Q: The target is large ribosomal subunit protein bL21 from Chloroflexus aggregans: MYAIIRDRGMQYRVEPGQVLTIDLLKAEPGSQIELGEVLLVGNGEQVKIGSPLVEGAVVRAEVLGEKKGEKIVVFRYRNKTRYRRRTGHRQRYTQIRISEIVA

The starting minibinder is: GEEEKEEEKYDLLQVLFMYFLEEDPELKKAYEEGDTSKVRKLLQKAVDKYSDIIKKQLKEYGMTKDELKKAFNNKKEVSNLIDYVKEAEKRQQQ

Computed backbone of the complex, before any changes:
């Protein structure tokens, strides 16, 4: 089982047990969170595609801690440049572990 | 508004591209090899293969099958989708 989620302008393909680095959240390590918007859930031969969200679907995760990184992703929806990387400054991220996909 | 509709259509392209990558091993292989011309060819086949599954979402987003195929045949658009997925993968490998 996998899901495609959207969190603060970025889409991720996720599955249970996976470690993911996302934009900083104000959450303590060990706490449980529900991830943003679920856009698609795939389970073997079955798929649920949202319009834009899959109704009743949630993705749960455990916060692992803070991580500093070098990469910033900037997406601009109003022009042809969909992706822009900004470097030279360390940014703060949150590491999480996907615990379950409820669909 | 109109900007929200364009953003929603682009979000659909991203979701569908990731879906096709997950479900179509030949497409995934071409993507991993960096063969963008083959990725565009295989995207055309994927739209046809999965057309019944995605038909409702295309209608709700106001996008025809032909419009989707045109977007997935556009060199600039597909290059941007590939870059987007590669960035997402970096966050998942760390």
């Amino acid at each position: 089982m996998y899901a495609i989620i959207r969190d603060r302008g970025m889409q991720y393909r996720v599955e249970p047990g996976q470690v993911l680095t996302i934009d900083l959240l104000k959450a303590e390590p060990g706490s449980q969170i529900e991830l943003g918007e679920v856009l698609l859930v795939g389970n073997g031969e079955q798929v649920k595609i949202g319009s834009p969200l899959v109704e009743g679907a949630v993705v749960r995760a455990e916060v692992l801690g803070e991580k500093k990184g070098e990469k910033i992703v900037v997406f601009r929806y109003r022009n042809k440049t969909r992706y822009r990387r900004r470097t030279g400054h360390r940014q703060r991220y949150t590491q999480i572990r996907i615990s379950e996909i409820v669909a | 508004g109109e900007e929200e509709k364009e953003e929603e259509k682009y979000d659909l392209l991203q979701v569908l591209f990731m879906y096709f990558l997950e479900e179509d091993p030949e497409l995934k292989k071409a993507y991993e090899e960096g063969d963008t011309s083959k990725v565009r060819k295989l995207l055309q086949k994927a739209v046809d293969k999965y057309s019944d599954i995605i038909k409702k979402q295309l209608k709700e987003y106001g996008m025809t099958k032909d419009e989707l195929k045109k977007a997935f045949n556009n060199k600039k658009e597909v290059s941007n989708l590939i870059d987007y997925v590669k960035e997402a993968e970096k966050r998942q490998q760390q």

A: All the structures and binding changes discussed here are computational predictions, not observations.

Q: Binder V15, in helix 1, packs against target L39 and L40, and its backbone hydrogen-bonds to target Q11. What does V15T do?

A: It is predicted to bind more tightly and becomes the parent. T15 packs against target I4 and L40, keeps the backbone bond and adds a side-chain hydrogen bond to Q11. Threonine probably suits this partly polar spot because it offers a hydroxyl in valine's shape.

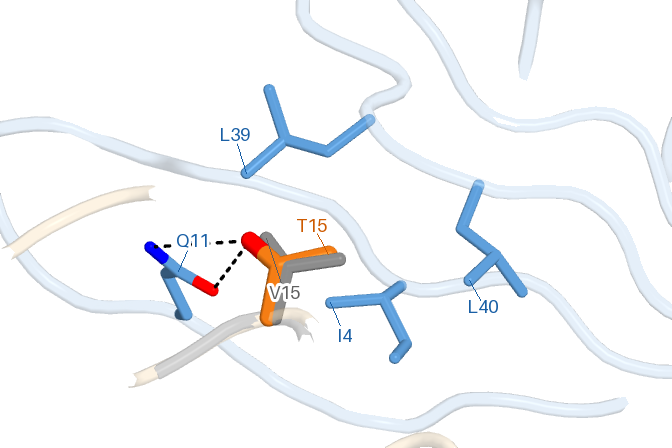
V15T near target I4, Q11, L39 and L40, with the old side chain gray, the new one orange and target residues blue. In every panel, a dashed line is a polar contact in that particular model; a bond that most other predictions lack is treated as absent in the text.

Q: Binder E23, in the same helix, hydrogen-bonds to target Y2. What about E23M?

A: Predicted binding hardly changes, so the parent stays. M23 only grazes target Y2, G44 and E45, suggesting that the lost bond is dispensable.

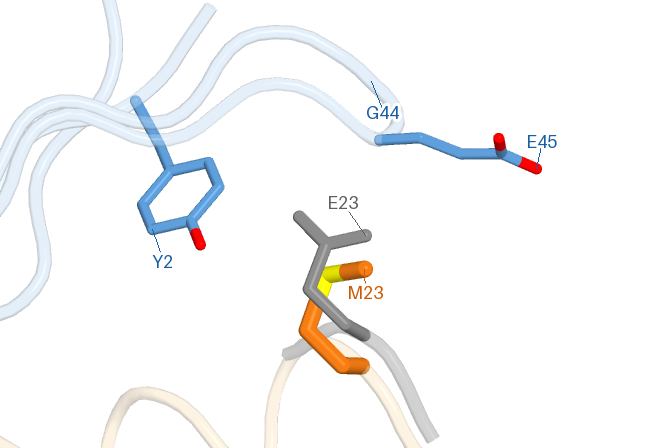
E23M beside target Y2, G44 and E45.

Q: Binder E22 packs against target Y2 and R13, forming a salt bridge with R13. In helix 3, Q57 packs on target I49 and hydrogen-bonds to its backbone and to S51. How does E22F+Q57K fare?

A: The calculation strongly disfavors it, and it is dropped. F22 rests on R13 without a salt bridge, while K57 keeps the I49 contacts but loses S51. Either replacement could be responsible.

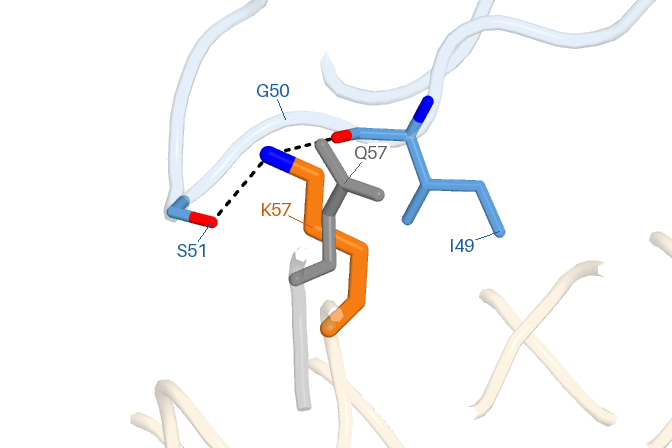
Q57K with target I49, G50 and S51.

Q: Binder Q92, in the tail, hydrogen-bonds to target R13's backbone and packs on L20. What about E22V+Q92A?

A: The design is predicted to bind about like the parent, which stays. V22 still packs against target Y2 and R13, while A92 merely brushes Q18, V19 and L20. Neither the salt bridge nor the glutamine's bond seems essential.

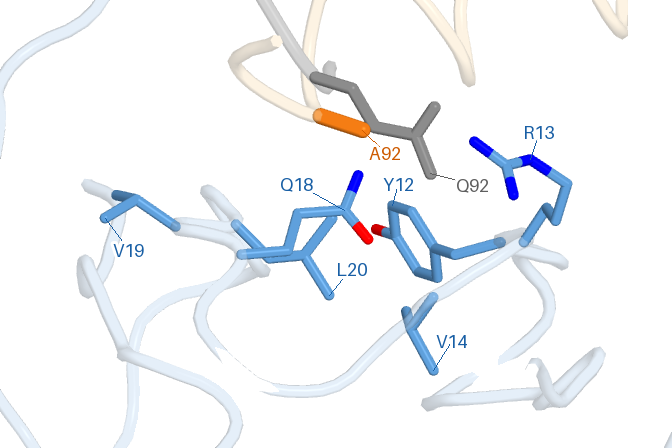
Q92A among target Y12, R13, V14, Q18, V19 and L20.

Q: Binder Q14, in helix 1, hydrogen-bonds to target Q11. What if Q92A comes with a replacement there, as Q14L+Q92A?

A: This pair is favored by the calculation and becomes the parent. L14 packs against target Q11, A92 makes little contact, and binder Q94 gains a backbone hydrogen bond to target Q95, though T15 loses its backbone bond. Leucine's packing and helix preference may help, but its effect is not isolated.

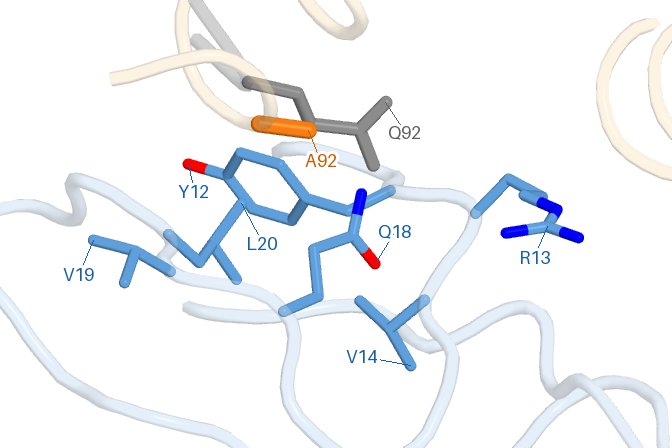
Q92A with target Y12, R13, V14, Q18, V19 and L20.

Q: Binder Y61, in helix 3, skims target G50, S51 and P52, and E22 still has its salt bridge. What does E22V+Y61V do?

A: The calculation is indifferent, so neither is kept. V22 packs on target Y2 and R13, and V61 has no lasting contact. The tyrosine apparently contributes little.

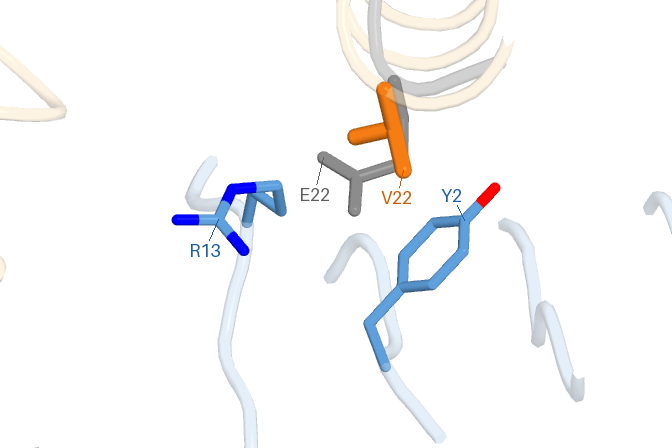
E22V beside target Y2 and R13.

Q: Binder Y10, in helix 1, packs on target Y77, and I54, in helix 3, lightly touches target I49. How about Y10V+I54W?

A: It is predicted to bind more weakly and is set aside. V10 still meets Y77, and W54 packs against target L40 and I49, while binder T15 loses L40. Tryptophan may crowd that patch, although shrinking Y10 could also be costly.

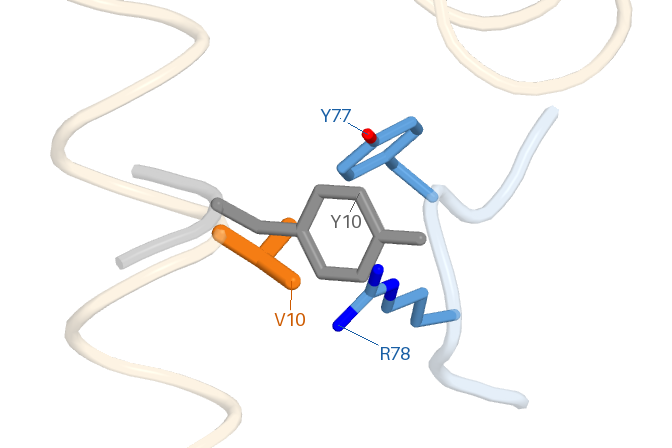
Y10V near target Y77 and R78.

Q: In binder helix 1, E7 has no stable target contact, and Y19 packs against target L40 and V47. What about E7R+Y19F?

A: Predicted binding stays level, and the parent remains. R7 finds no steady partner either, and F19 keeps the same packing, so this hydrophobic patch seems not to need the hydroxyl.

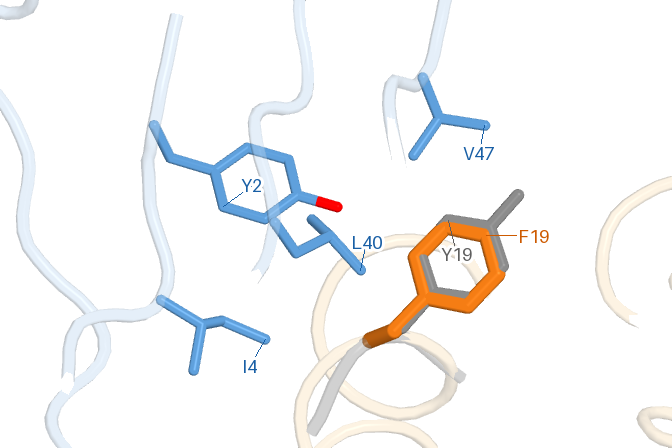
Y19F with target Y2, I4, L40 and V47.

Q: Binder E87, in helix 5, packs on target M10, while A92 grazes target R13 and Q18 through L20. What does E87Y+A92G give?

A: It is neither favored nor disfavored, and is not kept. Y87 also packs on M10, and G92 makes only glancing contact. The larger ring finds no new partner, which may explain the result.

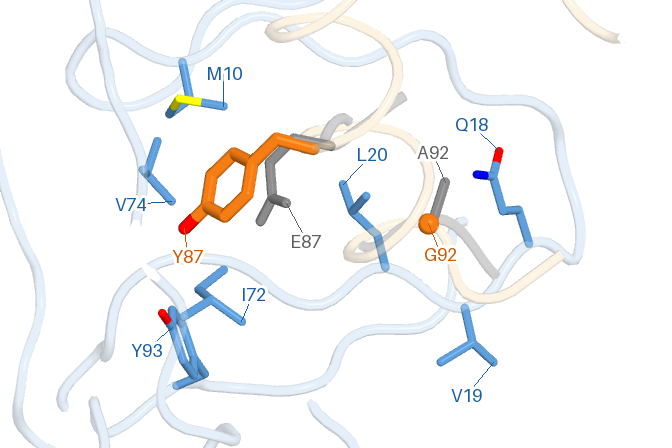
E87Y+A92G with target M10, Q18, V19, L20, I72, V74 and Y93.

Q: Binder E22 still pairs with target R13, and Q57 with target I49 and S51. What about E22F+Q57F?

A: This design is predicted to bind much more weakly, so the parent stays. F22 packs on target Y2 and R13. F57 lies against I49 and G50 without glutamine's hydrogen bonds, and binder E60 loses its bond to S51. This loop may need polar partners, but both designs replacing Q57 also carry E22F, so the cause remains uncertain.

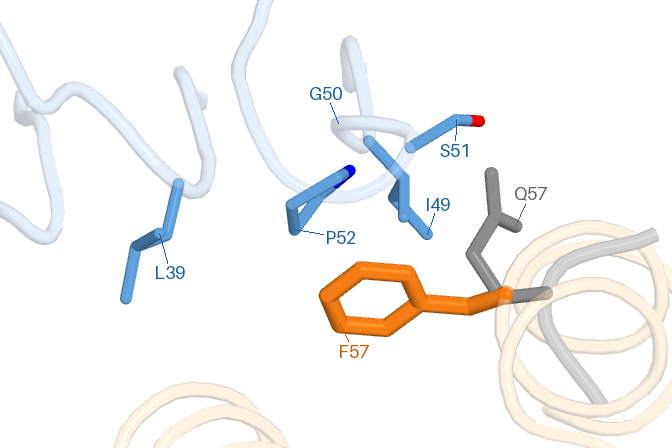
Q57F with target L39, I49, G50, S51 and P52.

Q: And Y19M+E22A, replacing the binder's ring on target L40 and V47 and its glutamate on target Y2 and R13?

A: No real change is predicted, and neither is carried forward. M19 covers the same hydrophobic pair, and A22 touches Y2. A flexible nonpolar side chain can apparently stand in for the ring.

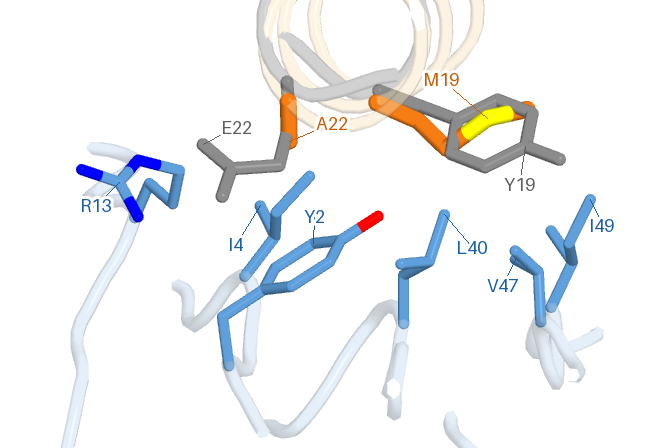
Y19M+E22A with target Y2, I4, R13, L40, V47 and I49.

Q: What does Y61L do to the binder tyrosine that skims target G50 through P52?

A: The calculation finds little difference, leaving the parent in place. L61, like valine before it, makes no steady target contact, so the position looks peripheral.

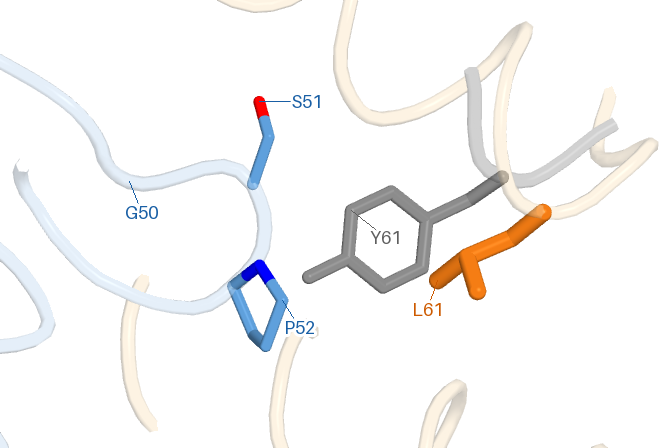
Y61L near target G50, S51 and P52.

Q: Binder E60, in helix 3, hydrogen-bonds to target S51, and N80, in helix 5, has no regular partner. How does E60Y+N80L fare?

A: It is predicted to bind about as well as the parent, which stays. Y60 packs against target S51 and P52, and L80 reaches target Y77. The new packing may simply offset the lost bond.

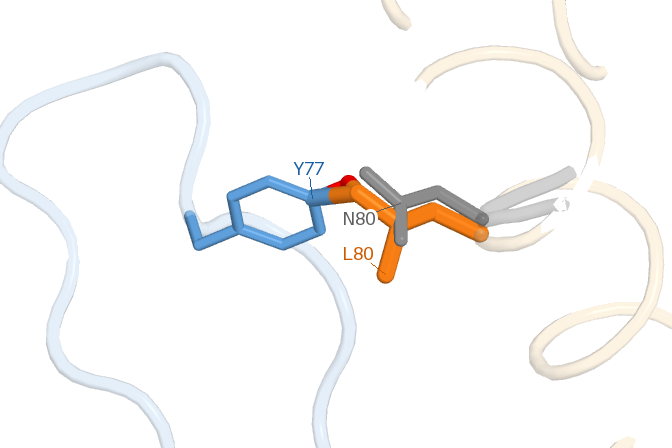
N80L beside target Y77.

Q: What about E22V alone, where the binder's glutamate meets target Y2 and R13?

A: Predicted binding is essentially unchanged, and it is not kept. V22 packs against both residues, which is more direct evidence that the salt bridge is optional. Binder Q94's bond to target Q95 also disappears, as in several neutral designs.

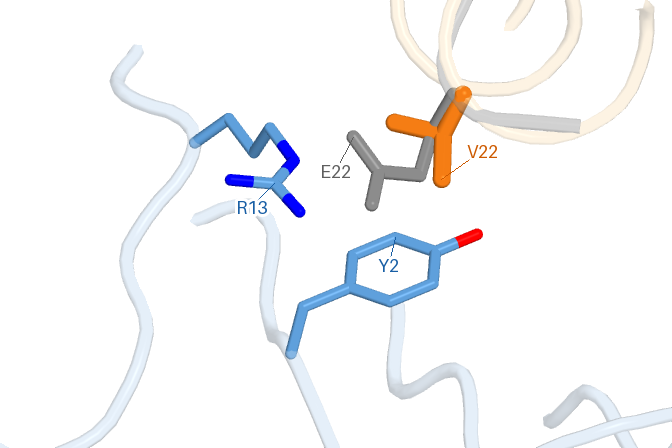
E22V with target Y2 and R13.

Q: Binder E7 still lacks a steady partner. What does E7L do?

A: It makes no appreciable difference to the calculation, so the parent remains. L7 stays unengaged too, probably because this position lies outside the interface.

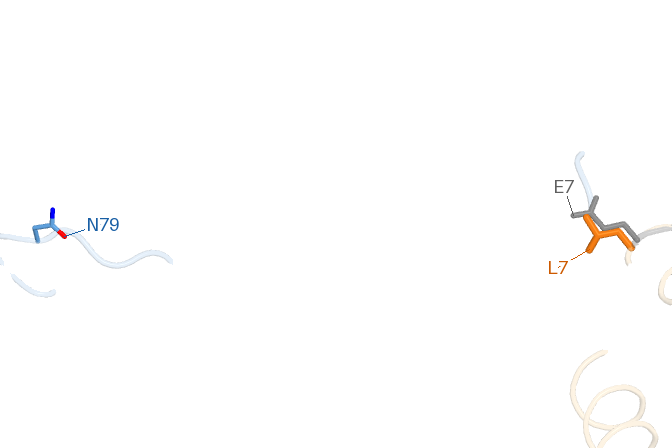
E7L near target N79.

Q: Binder Y84, in helix 5, packs on target M10 and F75 and hydrogen-bonds to the backbones of G9 and Q11. Binder A92 only brushes the target around L20. What about Y84Q+A92F?

A: This design is predicted to bind more tightly and becomes the parent. Q84 scarcely reaches M10, but F92 packs against target Y12, V14, Q18 and L20. Binder T15 regains its backbone bond to Q11, and M18 and E22 now pack on target R13. The ring plausibly fills a largely hydrophobic patch that alanine leaves open, though neither replacement is tested alone.

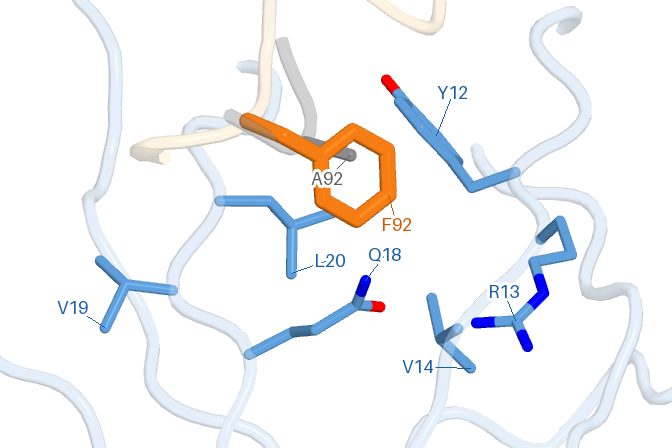
A92F among target Y12, R13, V14, Q18, V19 and L20.

Q: Which design is best overall?

A: The one carrying Q14L+V15T+Y84Q+Q92F, which is predicted to bind much more tightly than the start and has a confidently modelled interface: GEEEKEEEKYDLLLTLFMYFLEEDPELKKAYEEGDTSKVRKLLQKAVDKYSDIIKKQLKEYGMTKDELKKAFNNKKEVSNLIDQVKEAEKRFQQ

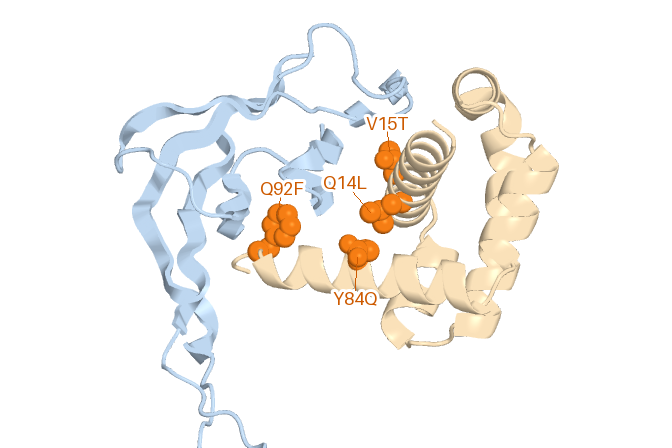
The final complex, with the target pale blue, the binder pale orange and side chains differing from the start as orange spheres.

Q: What does this target want from a binder?

A: The predictions favor a helix laid across the target's strands, with a small hydroxyl-bearing side chain at binder position 15 to reach target Q11. Around it, binder L14 and M18 pack on Q11, and a sizeable hydrophobic residue at 19 covers target L40 and V47. In the tail, they favor an aromatic ring at 92 against target Y12, V14 and L20, at least alongside Q84.

Binder D11 and R91 form salt bridges with target R6 and D23, and R91 and Q93 pair their backbones with target T21 and V19, though none of these positions is varied. Binder positions 7, 23 and 61 look tolerant, and 22 accepts small nonpolar residues.

The calculation disfavors Y10V+I54W and, strongly, phenylalanine at 22 combined with lysine or phenylalanine at 57. The cautious choice is to avoid bulky rings at 22 and 54, retain Y10, and keep glutamine at 57 to hydrogen-bond with the target at I49 and S51.